Researcher: The target is cellulose synthase, possibly just one domain of it: MSEAFSGMTHPYQPGWFDLVSVMVEGMIANAGQEQAEAFLHSMGESLATRYPLPESRTVQDFEREVNLQLARFSWGFVQLQPQENALLIKHHALPVGDSTQSVAHWQAALSAILAGMFSGWLQGQGGSKTVPVVLELNDGHTMHFRYQ

The starting design is a 93-residue minibinder: GSEELAAKIYDLRDDVADDIDDAEDSGDSDVRSAFAQLKQRLMYLLVEFEDNEDDEDAEDEIEEKFEEVLEEYKEIRKENGGDGGAFDAAFFS

Co-folded model of the target and the binder:
């Protein structure tokens, strides 16, 4: 956790993150939230293509690779919990948004991007592109996604 | 050596992961979040360690950052009624 900010509205690189925040708000304002989220989901899929993960033989190996990439982004980490007919993805230490803008808009944008990125990474492991990654829970500190 | 530093980072990461699970089981989301932030920092240090293999200056910086995380870990454990694990500093030497 780099405490590089002093008097800033977020803990990230000034200018660049401000632009990200303005772009998210602008997408929502101009296209509506549903369409903005669909676009951001596709941006998450593009991130998975840009930063592909190696093939993994176990859920534990996949979790390690996901977490190495998330660590490079400073985007927290996941715990993967296989279930009978699903994979639960618990995402901790989520990147915070701009404190002067809508928390709800940031959370929606972040969840859409992450769902897309996890979907892309899971497809890279052989998963079907017809199986969605869906947000189940967001308690303000953790997001739970289900891949089923 | 550098292998000793990596082992320390891995060991603390595992301890923090256990504390996250314990906080989740007890329903204390603030404590869980605090430990989760430490785990993220430790995982980033492991990435930096891999990226800077055999770079003595980088390893010194990583060790400094590790010591900061360790101090914060001890404080979180102390403030939340942590047991002697954090105060048994001999484990960490």

Where do they meet?

Modeller: The site combines a target helix bearing Glu63, Arg64, Asn67, Leu68, Ala71 and Arg72, strands bearing Phe77, Gln79, Lys90 and His92, and nearby loops. The binder's first helix offers Asp21 and Glu24, while its second runs along the site from Arg32 to Asp51. All structures and binding changes here are computed, and none is confirmed by measurement.

Researcher: What about Asp21Tyr+Tyr44His+Asp51Lys? Binder Asp21 hydrogen-bonds to target Gln79, Tyr44 grazes Ala71 and Ser74, and Asp51 forms a salt bridge with Arg72.

Modeller: This is predicted to weaken binding greatly, leaving no reliable placement for the binder. Lysine may repel Arg72, and tyrosine may fit poorly beside Gln79, but the changes cannot be judged separately.

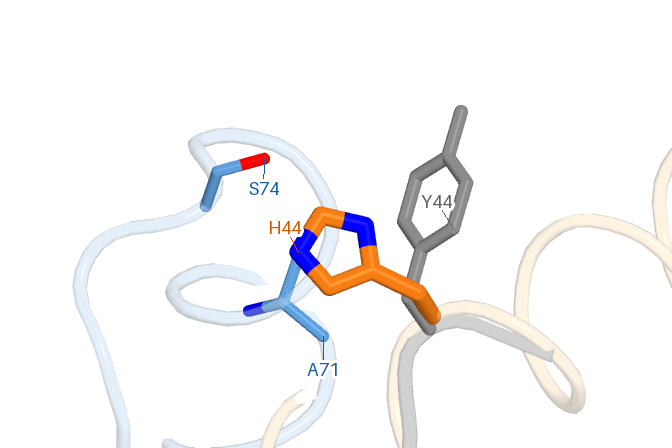
Tyr44His near target Ala71 and Ser74, with the old side chain gray, the new one orange and target residues blue. Each close-up shows one of several predicted models, with close polar atoms joined by dashes; some don't hold up in repeat predictions, and the text doesn't count them.

Researcher: And Tyr10Trp? That tyrosine, in the binder's first helix, has no steady target contact.

Modeller: The modelled interaction gets much weaker, and the binder's position becomes uncertain. The contacts do not explain why.

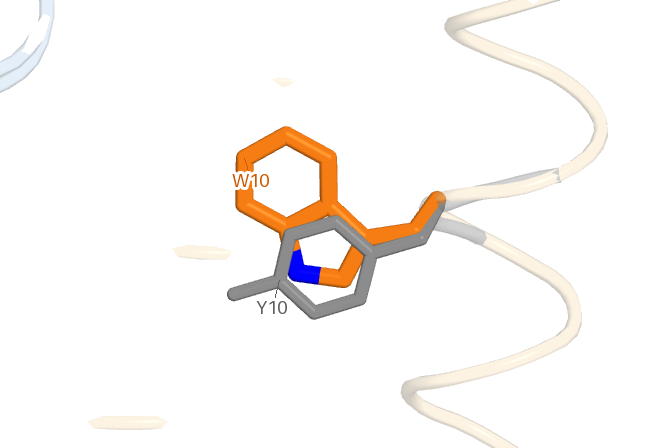
Tyr10Trp laid onto the earlier pose, with no target residue close enough to draw.

Researcher: Binder Glu24 forms a salt bridge with target Lys90. What does Glu24Gln do?

Modeller: It is predicted to weaken binding sharply, again without a dependable pose. Glutamine keeps the shape but removes the charge, which suggests that attraction to Lys90 helps locate the binder.

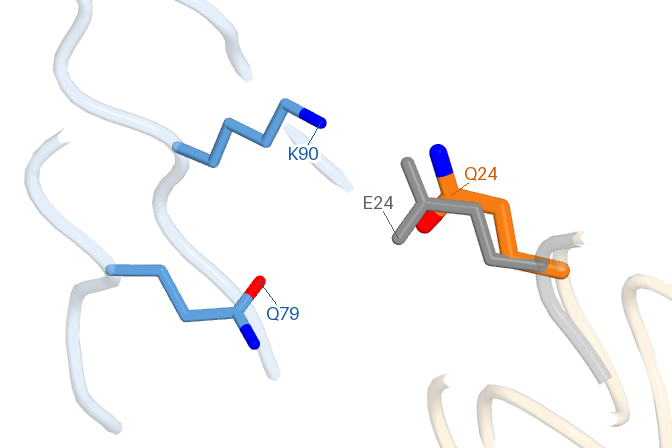
Glu24Gln laid onto the earlier pose, near target Gln79 and Lys90.

Researcher: How about Ala36Val, where the binder's second helix rests against target Phe77?

Modeller: The modelled interaction gets much stronger, and this design becomes the baseline. Val36 reaches target His92 and Ala93 as well as Phe77, so its extra methyl groups probably fill space that alanine leaves empty.

Elsewhere, binder Tyr10 gains a hydrogen bond to Arg64, the Ala17 backbone gains one to Gln79, and Ile20 meets Phe77. Binder Gln40 lets go of Ser74 and Gly76, and Met43 leaves Phe77.

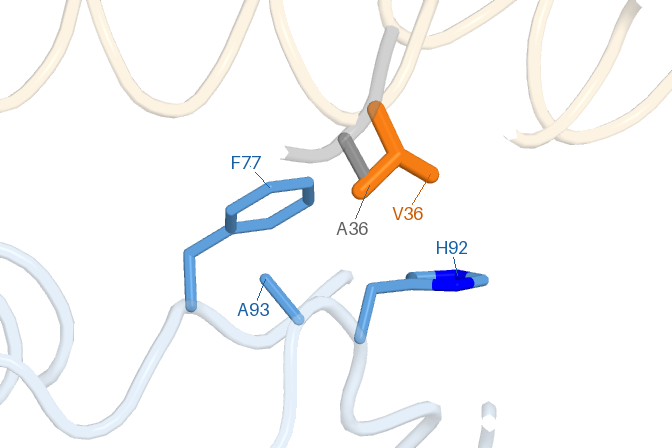
Ala36Val with target Phe77, His92 and Ala93.

Researcher: Binder Tyr10 now lies against target Arg64 and hydrogen-bonds to it. What does Tyr10Trp do here?

Modeller: Against the new baseline, it is predicted to weaken binding greatly. Trp10 touches Arg64 and Leu68 but makes no hydrogen bond. Binder Arg13 gains a salt bridge to Glu63 and Met43 reaches Leu68, while Ile20 loses His92, Glu24 loses His144 and Arg32 loses Asp139. The larger ring may be awkward among its present neighbours.

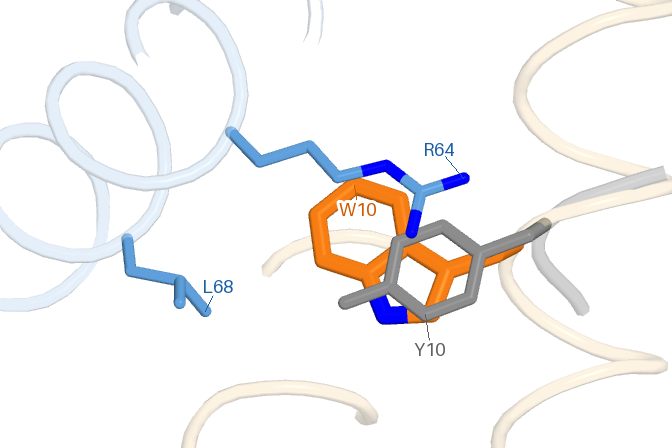
Tyr10Trp with target Arg64 and Leu68.

Researcher: Binder Gln40 sits against target Phe77. What comes of Gln40Leu?

Modeller: Predicted binding stays about the same, so the baseline stands. Leu40 touches Gly76, Phe77 and Ala93, while binder Tyr10 loses its hydrogen bond to Arg64. The spot seems to accept a polar or a nonpolar side chain of this size.

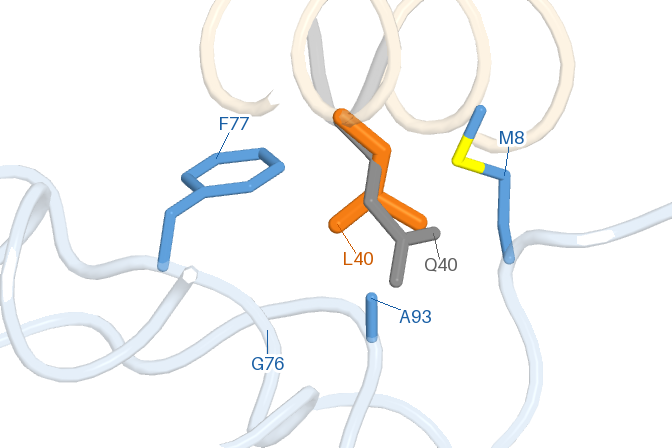
Gln40Leu with target Met8, Gly76, Phe77 and Ala93.

Researcher: What about Met43Ser? That methionine, in the binder's second helix, leans on target Asn67.

Modeller: The modelled interaction gets far weaker. Ser43 only brushes Ala71 and Phe77. Binder Tyr10 loses its hydrogen bond to Arg64, Ile20 leaves His92, and Arg13 comes close to the like charge of Arg64. A small polar residue probably leaves a gap between the target's helix and strands.

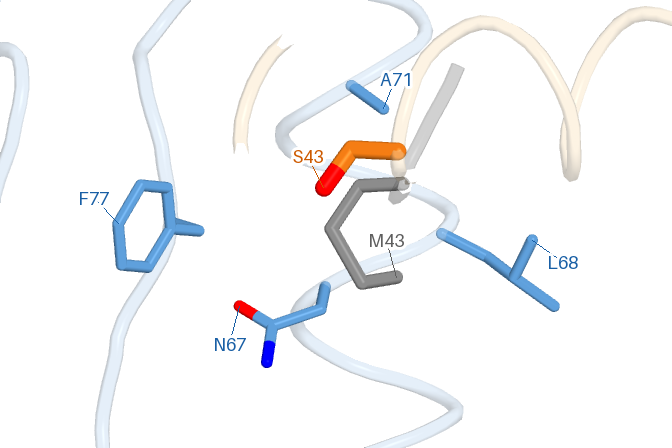
Met43Ser with target Asn67, Leu68, Ala71 and Phe77.

Researcher: And Tyr10Phe+Ala17Met+Glu50Asp? Binder Tyr10 hydrogen-bonds to target Arg64, the Ala17 backbone to Gln79, and Glu50 pairs with Arg72.

Modeller: Together they are predicted to weaken binding greatly, and no trustworthy pose emerges. Phenylalanine lacks the hydroxyl, methionine may crowd Gln79, and aspartate has less reach toward Arg72. Any of these could contribute.

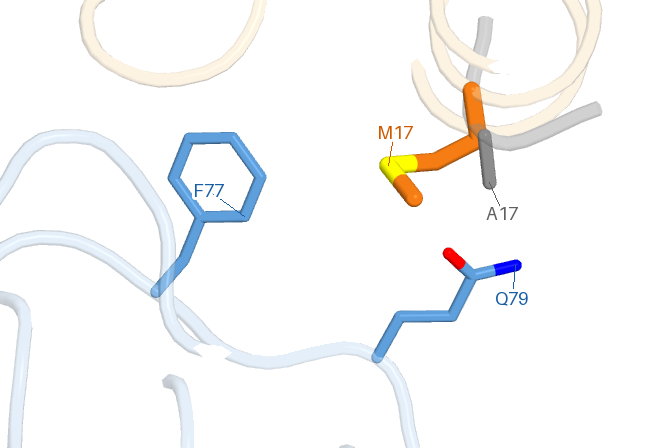
Ala17Met near target Phe77 and Gln79.

Researcher: How does Ile20Asp+Glu24Gln+Met43Phe fare? Binder Ile20 touches target Phe77 and His92, Glu24 engages Lys90 and His144, and Met43 meets Asn67.

Modeller: The modelled interaction gets much weaker, and the binder shifts. Asp20 only skims Thr142, Gln24 hydrogen-bonds to Asp139, and Phe43 lies against Ala71, Ser74, Gly76, Phe77 and Ala93. Binder Arg13 and Ala17 move onto Phe77, but the hydrogen bonds from Tyr10 to Arg64 and from Ala17 and Asp21 to Gln79 disappear. The broad contact of Phe43 apparently cannot offset losing a nonpolar contact, a charge pair and the original alignment.

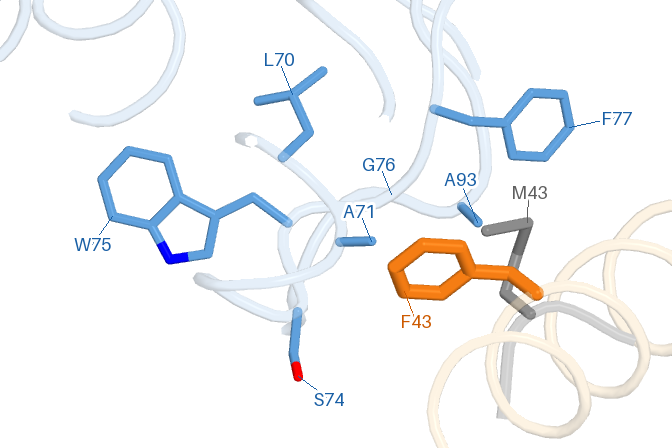
Met43Phe, with the old binder laid onto the new pose, near target Ala71, Ser74, Gly76, Phe77 and Ala93.

Researcher: What about Ala17Ser+Val31Ala? The backbone of binder Ala17 hydrogen-bonds to target Gln79, and Val31, in the second helix, has no lasting target contact.

Modeller: The pair is predicted to strengthen binding and joins Val36 in the baseline. Ser17 keeps the backbone bond, Ala31 stays clear of the target, and binder Ile20 gains contact with Gln79. A small polar residue plausibly suits that glutamine, though neither change can be credited alone.

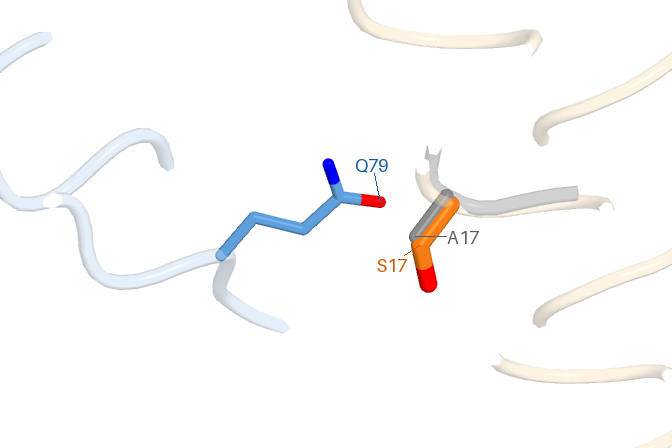
Ala17Ser with target Gln79.

Researcher: Binder Leu46, in the second helix, makes only glancing contact with target Leu68. What does Leu46Ala do?

Modeller: The modelled interaction gets weaker. Ala46 still grazes Leu68, while binder Arg13 approaches the positive charge of Arg64. In this baseline the leucine may help position its neighbours, since its own contact explains little.

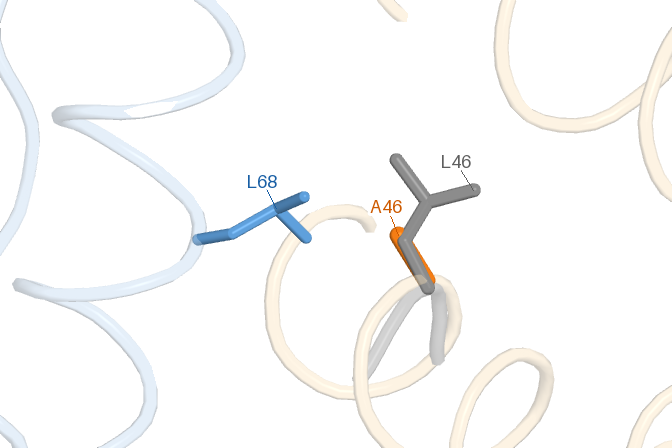
Leu46Ala near target Leu68, with the old binder laid onto the new pose.

Researcher: And Met43Thr+Leu46Tyr, at the binder residues that meet target Asn67 and brush Leu68?

Modeller: That is predicted to weaken binding severely, with no settled placement. Threonine is short and polar like serine, so it may underfill position 43, but the bulky tyrosine could also be responsible.

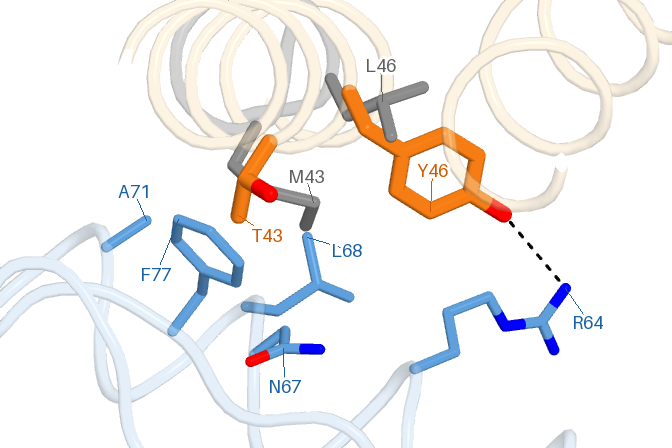
Met43Thr+Leu46Tyr near target Arg64, Asn67, Leu68, Ala71 and Phe77.

Researcher: What happens with Tyr10Trp+Lys39Met+Met43Leu? Binder Tyr10 rests on target Arg64, Lys39 touches Phe77 and hydrogen-bonds to Gln79, and Met43 meets Asn67.

Modeller: The modelled interaction gets stronger, and all three enter the baseline. Trp10 covers Arg64 and Leu68, Met39 keeps the Phe77 contact, and Leu43 spans Asn67 and Phe77. Binder Arg13 gains a salt bridge to Glu63, and Ser17 adds a side-chain hydrogen bond to Gln79. Ile20 loses Gln79 and His92, and Glu24 loses His144.

A more nonpolar surround probably suits Phe77, and serine may take over the polar role of Lys39. Tryptophan alone is unfavorable in both earlier settings, so it may need these neighbours, or they may simply outweigh its cost.

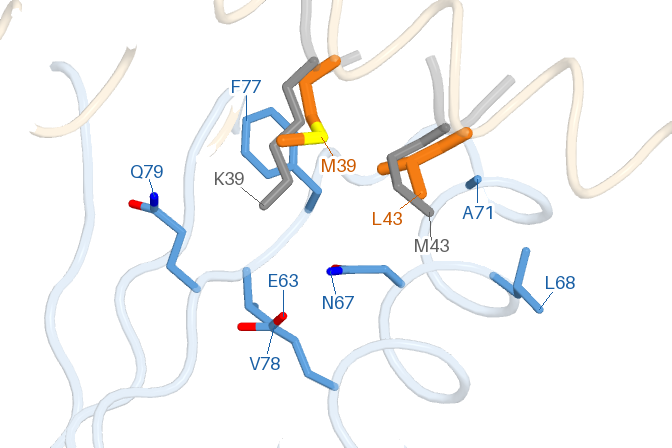
Met43Leu and Lys39Met near target Asn67, Leu68, Phe77 and Gln79.

Researcher: Binder Arg13 now pairs with target Glu63, and Gln40 touches Phe77 and Ala93. What about Arg13Lys+Gln40Leu?

Modeller: Predicted binding is essentially unchanged, and neither change is kept. Lys13 preserves the salt bridge, and Leu40 adds Gly76 to its contacts. Either positive residue seems able to serve Glu63, and the extra leucine contact again brings no evident gain.

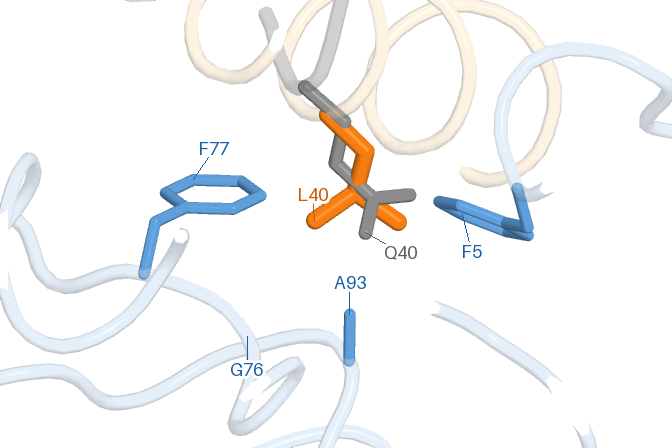
Gln40Leu with target Phe5, Gly76, Phe77 and Ala93.

Researcher: And Ser2Ala+Leu46Ala? Binder Ser2, at the start of the first helix, has no steady target contact, and Leu46 grazes target Leu68.

Modeller: The modelled interaction holds about level, so the baseline stays. Ala2 remains off the target, and Ala46 still skims Leu68. This time no new approach of binder Arg13 to Arg64 appears. Its pairing with Glu63 may make Leu46 less necessary, although an effect of Ala2 cannot be excluded.

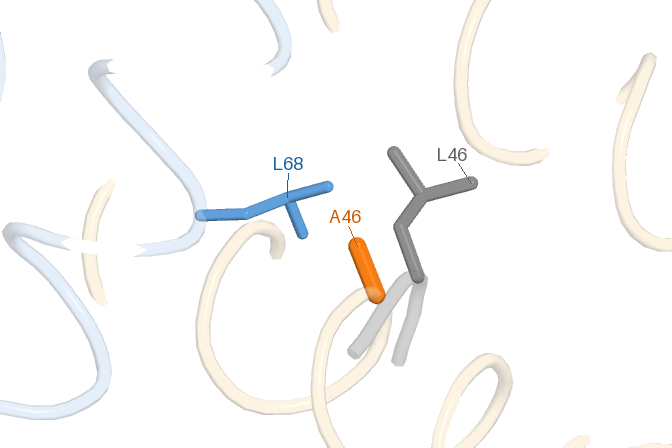
Leu46Ala near target Leu68.

Researcher: Binder Tyr44, in the second helix, lies against target Ala71. What does Tyr44Asp do?

Modeller: It makes little difference to predicted binding and is not carried forward. Asp44 touches target Phe5 instead. Tolerating such different chemistry suggests that this position contributes little.

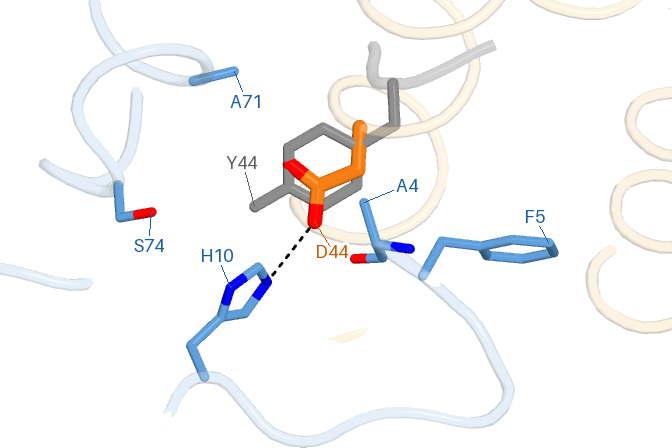
Tyr44Asp with target Ala4, Phe5, His10, Ala71 and Ser74.

Researcher: What about Asp28Asn, in a binder loop with no steady target contact?

Modeller: The modelled interaction is much the same, and the baseline keeps its aspartate. Asn28 also stays away from the target, so the charge there probably matters little.

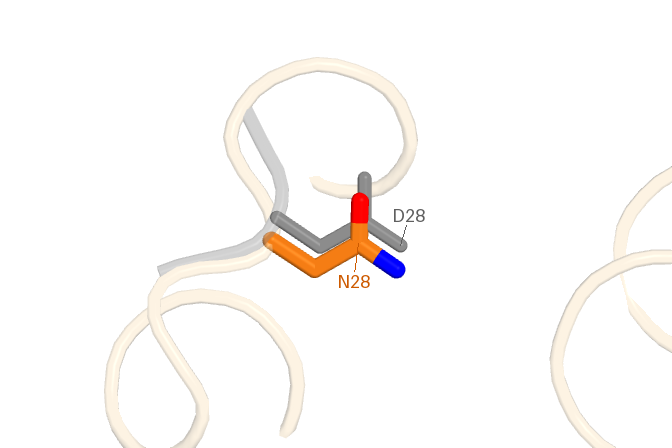
Asp28Asn, with no target residue close enough to draw.

Researcher: Which design is best overall?

Modeller: The one carrying Tyr10Trp+Ala17Ser+Val31Ala+Ala36Val+Lys39Met+Met43Leu. It is predicted to bind much more strongly than the starting design, and its interface is modelled with confidence.

Its sequence is: GSEELAAKIWDLRDDVSDDIDDAEDSGDSDARSAFVQLMQRLLYLLVEFEDNEDDEDAEDEIEEKFEEVLEEYKEIRKENGGDGGAFDAAFFS

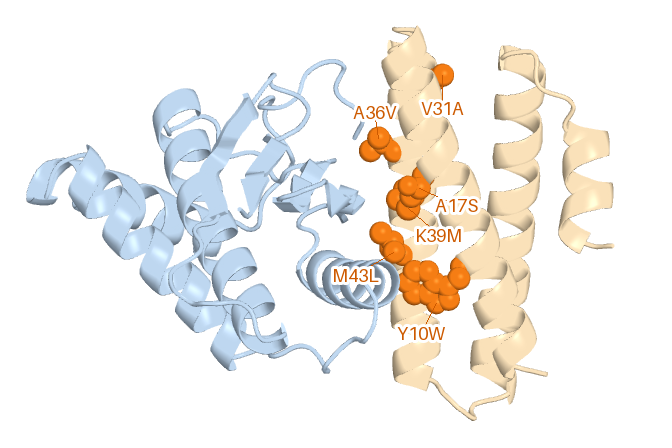
The whole final complex, with the target pale blue, the binder pale orange and side chains that differ from the start as orange spheres.

Researcher: So what does this target want from a binder?

Modeller: The predictions favor a largely nonpolar cluster around target Phe77, made by binder Ile20, Val36, Met39 and Leu43, with glutamine or leucine at 40. Valine at 36 is the clearest single gain, and position 43 does best with a medium-sized nonpolar side chain. Along the target helix, binder Val47 meets Leu68 and Arg72, and Trp10 covers Arg64 and Leu68, though tryptophan appears in a favored design only alongside Met39 and Leu43.

Around that cluster, they favor matched polar partners: a small residue such as serine at binder position 17 for target Gln79, Asp21 for Gln79 and Lys90, Glu24 for Lys90, and Arg32 for His92. Binder Asp14 pairs with Arg64, Glu50 and Asp51 with Arg72, and arginine or lysine at 13 with Glu63. Of these, only Glu24 is changed on its own.

They argue against neutralizing Glu24 or putting a small polar residue at 43. With less certainty, because these come in combinations, they also disfavor a charge at 20, bulk at 17 or 21, phenylalanine at 43, and a positive residue facing Arg72. Binder positions 28 and 44 look permissive, while trimming Leu46 is tolerated only in some settings.